Student: The target is a PqqA binding protein from Hyphomicrobiales, or possibly one domain of it. What is its binding site like?

Tutor: It is mostly helical, with an exposed strand edge and short loops, and it mixes hydrophobic side chains with many acidic ones. Every structure and binding effect we discuss is computed, not measured.

Student: The target sequence is: MSGEAPPLSPAVVPRLPRGVRFSRDEARGRFVLLAPERILEPDEIAVEILRRIDGEATLGEIVDQLARDFAAPREEVAADVEEFLRGLNEKGMIEL

The starting design, a 69-residue minibinder, is: QRIGPSKAAKDRLARNMYERVKNGEPLPPTPPYGPGFIASVYNSKLSPEEKAELIAAMRAAREEFRRRQ

Modelled complex:
């Protein structure tokens, strides 16, 4: 049996669910991911991923942008971004 | 609570960036290479010498960006 989940479609459009916001915390000088019952602190790498999630860009477009901006192999970026987004999805912090 | 890409993903990113530095290629002008980025390199699986080289390159890239503002 396959031991690996299938990749997300590059046509998926990630978006923040209702009640979840990505915003700058001026008091702390950093970004936060605000949810109804908790506040999450993305690290600087996660911030680069999250700032590209606008409810319009596809996963493929986001991966293209990140691979270019980090000068990293596209296939590695795609896998790593997908892993990050699936983790957020499991926490209810992103819709895929 | 802190969130971010997995440690493995960060290790791959650090390795990719170090390979560019080792080959004499400039680091991309983005991302901003802030303290959290430098911390991720400190926590990576690169050797101490590789970490030092990459962090120095990251700091130089950040300083060059600031000079252009």
């Amino acid at each position: 049996m396959s031991g690996e989940a299938p990749p997300l479609s590059p046509a998926v459009v990630p978006r923040l669910p209702r009640g979840v916001r990505f915003s700058r915390d001026e008091a702390r000088g950093r970004f936060v991911l605000l949810a109804p019952e908790r506040i999450l602190e993305p690290d600087e790498i996660a911030v680069e991923i999250l700032r590209r999630i606008d409810g319009e860009a596809t996963l493929g477009e986001i991966v293209d942008q990140l691979a270019r901006d980090f000068a990293a192999p596209r296939e590695e970026v795609a896998a790593d971004v997908e892993e990050f987004l699936r983790g957020l999805n499991e926490k209810g912090m992103i819709e895929l | 609570q802190r969130i971010g890409p997995s440690k493995a993903a960060k290790d791959r990113l650090a390795r990719n960036m170090y390979e560019r530095v080792k080959n004499g290629e400039p680091l991309p002008p983005t991302p901003p290479y802030g303290p959290g980025f430098i911390a991720s390199v400190y926590n990576s699986k690169l050797s101490p010498e590789e970490k030092a080289e990459l962090i120095a390159a990251m700091r130089a890239a950040r300083e060059e960006f600031r000079r252009r503002q």

Binder Pro5 sits in a loop against the target's Ile45 and Ala46. Is P5L predicted to be good or bad for binding?

Tutor: Bad. Leucine also reaches target Ile49 and Phe84 and makes a backbone hydrogen bond to Asp43, but binder Ser6 loses its hydrogen bond to target Glu83. Proline's rigidity may hold this loop in place.

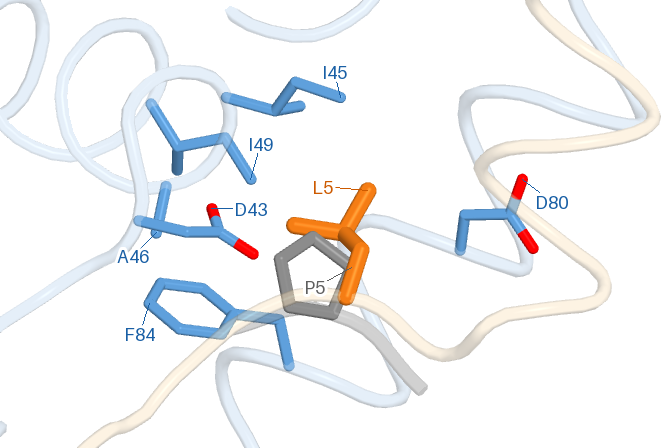
P5L near target Asp43, Ile45, Ala46, Ile49 and Phe84, with the old side chain gray, the new one orange and target residues blue. Throughout, dashed lines are the polar contacts of just the one model drawn; the text goes by what most predictions agree on, which may be fewer bonds.

Student: Binder Pro28, in another loop, rests on target Asp69, Phe70 and Ala71. Is P28Q expected to increase affinity?

Tutor: No, a decrease is expected. Glutamine only grazes Asp69, so a flexible polar chain seems a poor substitute for the compact ring.

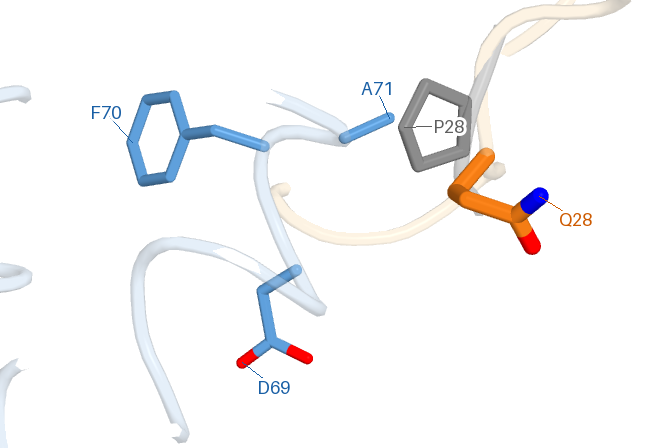
P28Q beside target Asp69, Phe70 and Ala71.

Student: Arg12, in the binder's first helix, forms a salt bridge with target Asp80. Does R12Q sacrifice binding strength?

Tutor: Yes, a great deal of predicted strength, and the complex can no longer be modelled with confidence. Glutamine is shorter and neutral, which suggests the charge pair is an anchor.

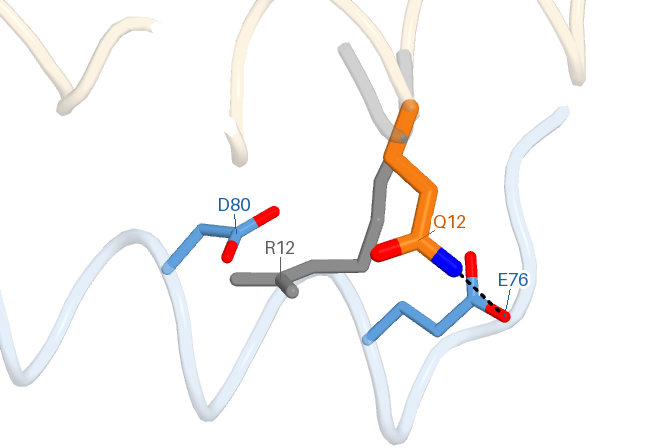
R12Q with target Glu76 and Asp80.

Student: Phe37, in the binder's second helix, touches target Glu44, Ile45 and Phe70, and its backbone hydrogen-bonds to Glu44. How would you describe the impact of F37M?

Tutor: Positive, by the prediction, so this design becomes the incumbent, the best so far and the base for further mutations. Methionine keeps the Glu44 and Phe70 interactions but drops Ile45. The contacts don't explain the gain, though a flexible hydrophobic chain may fit more easily than a ring.

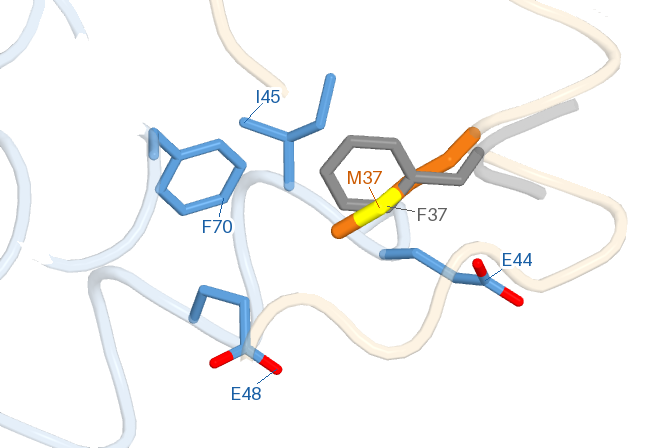
F37M among target Glu44, Ile45, Glu48 and Phe70.

Student: In this incumbent, loop residue Pro31 lies against target Asp69 and Phe70. Good or bad for binding: P31G?

Tutor: Bad, in the model. Glycine merely brushes Asp69. Binder Thr30 gains a hydrogen bond to that residue, but other contacts go, including Ser6's bond to target Glu83. Removing the ring probably costs both packing and stiffness.

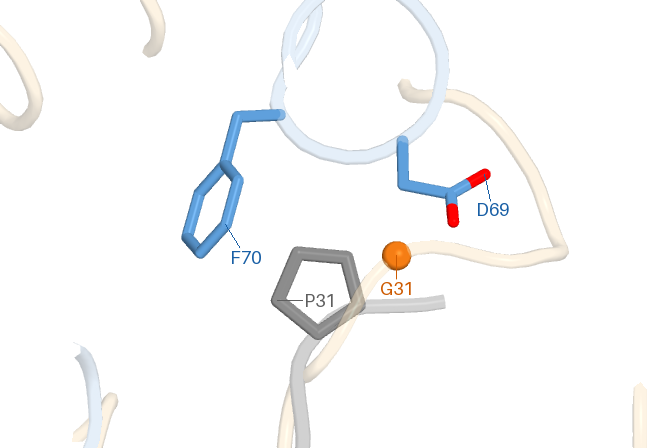
P31G next to target Asp69 and Phe70.

Student: Ile3, in the binder's strand, touches target Leu40 and Pro42 and makes backbone hydrogen bonds with Glu41 and Asp43. Should we expect I3L to raise affinity?

Tutor: No real change is expected, and the incumbent stays. Leucine keeps those bonds and trades Pro42 for target Phe84 and Leu88, while binder Gln1 loses its hold on the target's strand. The gains and losses may cancel.

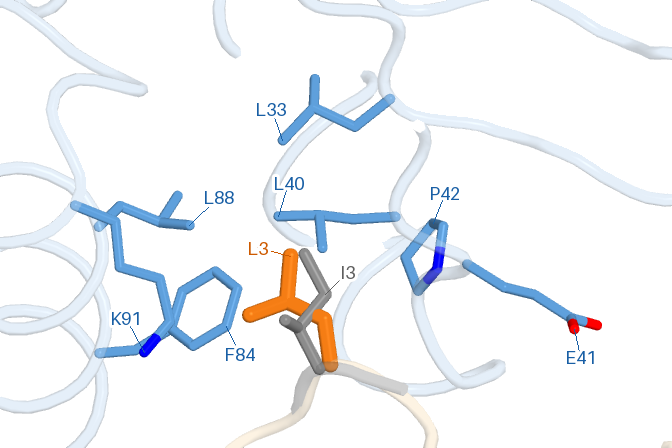
I3L with target Leu40, Glu41, Pro42, Phe84 and Leu88.

Student: Lys10, in the binder's first helix, forms a salt bridge with target Asp43 and leans on Ile45. Does K10P cost binding strength?

Tutor: Yes, the predicted cost is large, and no reliable bound arrangement emerges. Proline has no charge and lacks the backbone NH a helix needs, so both effects could contribute.

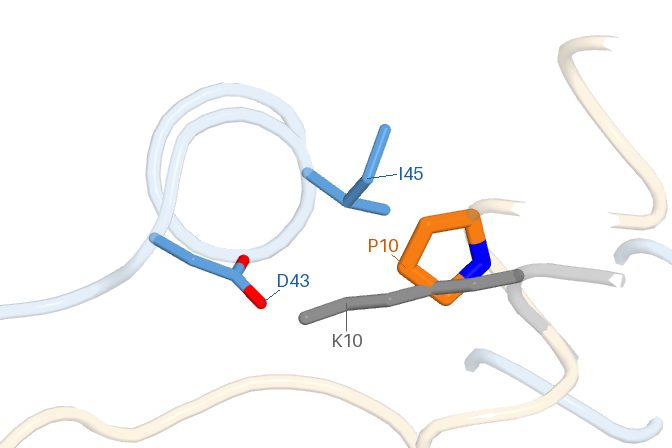
K10P near target Asp43 and Ile45.

Student: Further along that helix, Arg20 touches target Ala71. What impact does R20H have?

Tutor: A positive one is predicted, and this design is the new incumbent. Histidine still meets Ala71. Elsewhere, binder Pro5, Asn16 and Met17 gain contacts with target Phe84, Ala72 and Phe70 respectively, while Arg12 and Pro28 give up Glu76 and Phe70. The arginine had no salt bridge to lose, and a compact ring may let the helix settle better.

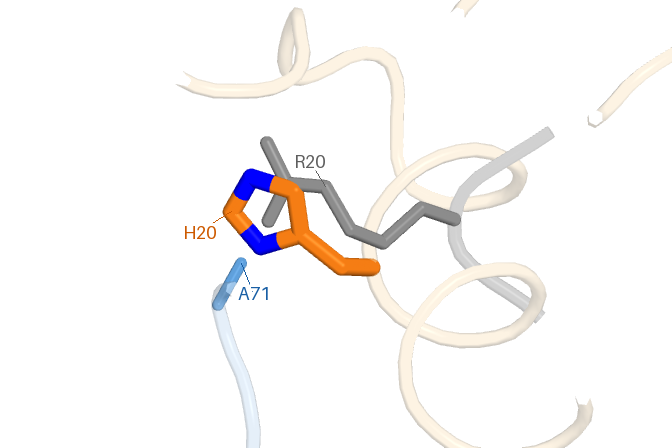
R20H beside target Ala71.

Student: Binder Pro32, in a loop, only skims target Glu48. Is P32A good or bad?

Tutor: Neither, according to the prediction, so it is not kept. Alanine sits against Glu48, but binder Pro31 loses target Glu48 and Asp69, and Thr30 loses its bond to Asp69. It looks like an even trade at a peripheral position.

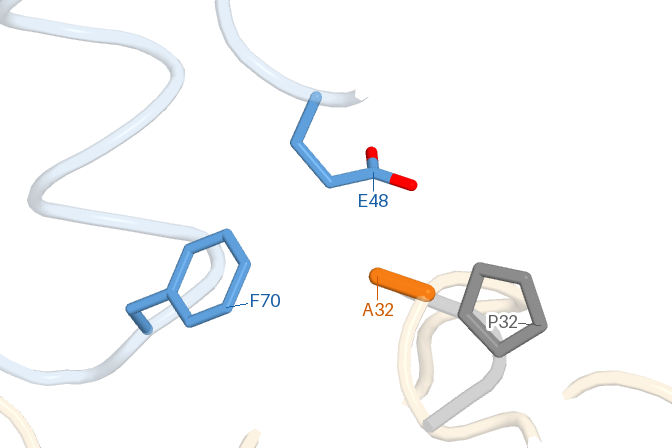
P32A with target Glu48 and Phe70.

Student: With F37M and R20H in place, binder Pro5 touches target Ile45, Ala46 and Phe84. Is P5L expected to increase affinity here?

Tutor: No, a large decrease is expected. Leucine bonds to target Asp43 through its backbone but leaves Ala46. Binder Ser6 again loses target Glu83, and Pro31 loses Glu48 and Phe70. With proline already reaching Phe84, leucine seems to disturb the fit while offering little.

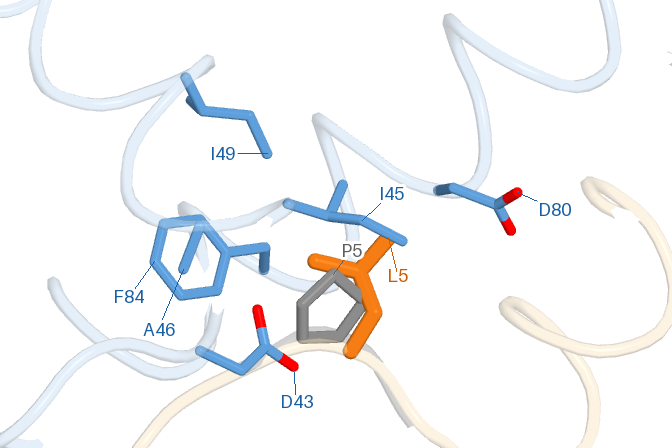
P5L with target Asp43, Ile45, Ala46 and Phe84.

Student: Binder Pro31 now spans target Glu48, Asp69 and Phe70. Does P31N sacrifice strength?

Tutor: Yes, predicted strength falls. Asparagine retains only Phe70. Together with glycine, this suggests the loop benefits from proline's rigid, nonpolar ring.

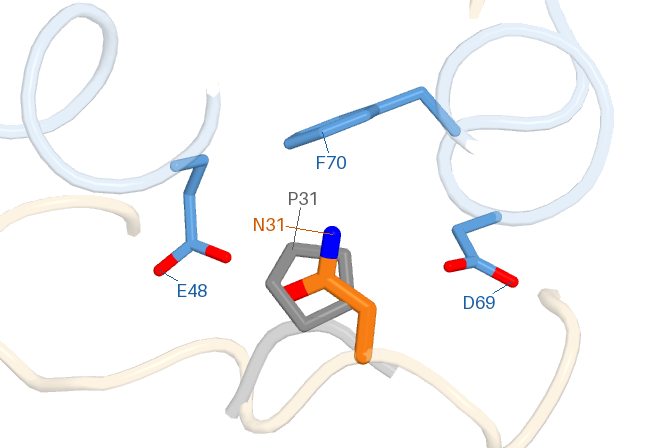
P31N among target Glu48, Asp69 and Phe70.

Student: Ala9, in the binder's first helix, sits against target Asp80. How would you describe the impact of A9Y?

Tutor: Strongly negative, most likely. Tyrosine gains no partner beyond Asp80, and distant contacts shuffle, with binder Met37 moving from target Ile45, which it touches in the incumbent, to Glu48. The ring may be too bulky for such a close approach.

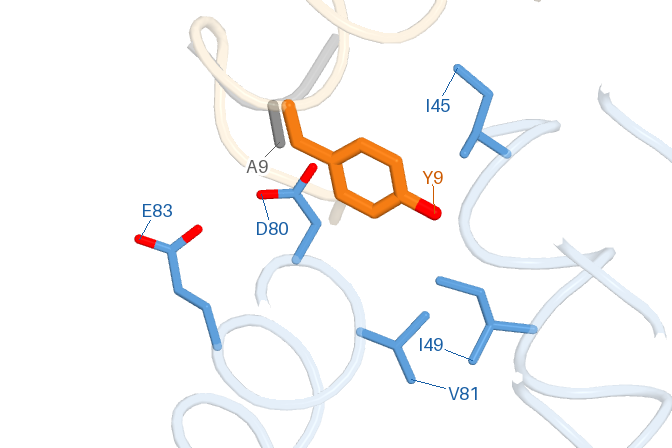
A9Y near target Ile45, Ile49, Asp80 and Glu83.

Student: Binder Leu27, in a loop, makes only glancing contact with target Ala71. Good or bad for binding: L27F?

Tutor: Very bad, as computed. Phenylalanine finds no lasting contact with the target, and binder Met17, Pro28 and Thr30 lose target Phe70, Ala71 and Asp69 respectively. Leucine may support the loop's shape in a way the larger ring cannot.

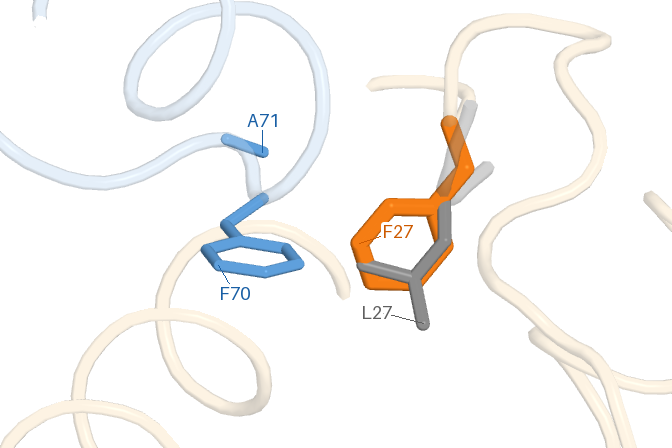
L27F near target Phe70 and Ala71.

Student: Next to it, Pro28 rests on target Asp69 and Ala71. Is P28M expected to improve affinity?

Tutor: No, a steep drop is expected. Methionine keeps only Asp69, and binder Gly34, Gly36 and Met37 all lose their backbone hydrogen bonds to target Glu44. Since polar and hydrophobic replacements both fare worse, proline's control of the backbone is probably what matters.

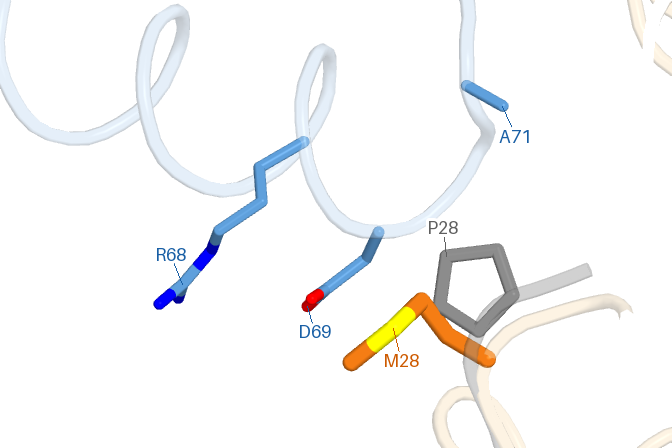
P28M beside target Arg68, Asp69 and Ala71.

Student: Leu13, in the binder's first helix, nestles against target Ile45 and Phe70. Does L13V give up binding strength?

Tutor: Yes, a lot of it in the prediction. Valine touches both, and binder His20 gains a hydrogen bond to the backbone of target Ala71. However, binder Lys10 loses target Ile45, and Asn16 loses Ala72 and Pro73. Valine is shorter and less suited to helices, so it may seat this one poorly.

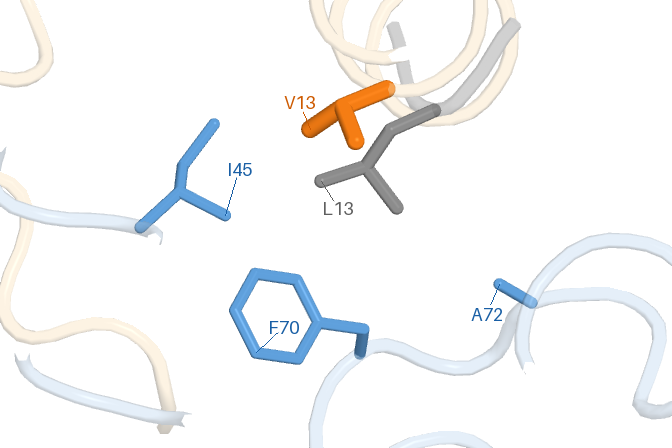
L13V with target Ile45, Phe70 and Ala72.

Student: Binder Lys10 still pairs with target Asp43 and lies along Ile45. What is the impact of K10N?

Tutor: Very negative, most likely. Asparagine hardly reaches either residue, and binder Pro5, Met17 and Thr30 lose contacts too. Like proline, it lacks lysine's charge and long hydrocarbon stem, which appear to suit an acid beside a hydrophobic residue.

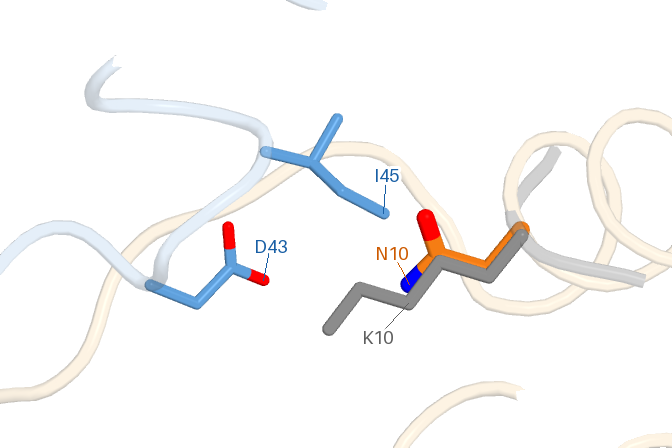
K10N near target Asp43 and Ile45.

Student: Binder Pro5 remains against target Ile45, Ala46 and Phe84. Is P5D good or bad?

Tutor: It is predicted to be very bad, and the binder's placement becomes uncertain. Like leucine, aspartate gives up the ring, and it would also put a negative charge on a hydrophobic patch flanked by acids.

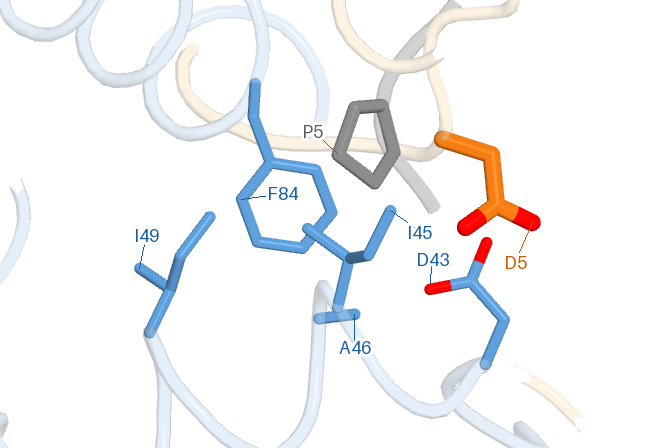
P5D laid onto the incumbent's pose, near target Asp43, Ile45, Ala46, Ile49 and Phe84.

Student: Which design is best overall?

Tutor: The one carrying F37M and R20H. It is predicted to bind far better than the start, with a confidently modelled interface. Its sequence is: QRIGPSKAAKDRLARNMYEHVKNGEPLPPTPPYGPGMIASVYNSKLSPEEKAELIAAMRAAREEFRRRQ

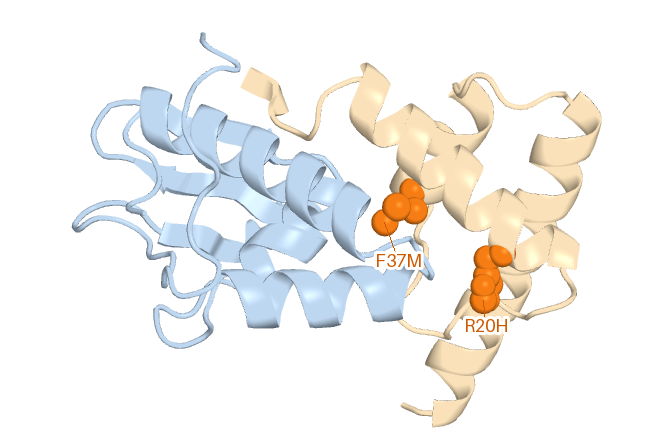
The final complex, with the target pale blue, the binder pale orange and the side chains changed from the start as orange spheres.

Student: So what does this target want from a binder?

Tutor: The predictions favor long, positive side chains at binder positions 10 and 12, facing target Asp43 and Asp80. They favor hydrophobic cover for target Ile45 and Phe70, with leucine at 13 and methionine at 37, along with a small residue at 9 and histidine over arginine at 20.

They also favor proline at binder positions 5, 28 and 31 and leucine at 27, probably to shape the loops. Backbone hydrogen bonds pair the binder's strand with target Glu41 and Asp43, and tie the start of its second helix to Glu44. Position 3 accepts isoleucine or leucine, and 32 proline or alanine.

The changes to avoid, as modelled, are neutralizing either salt bridge, shortening Leu13, placing aromatic bulk at 9 or 27, and replacing the prolines at 5, 28 or 31, even when the substitute reaches more of the target.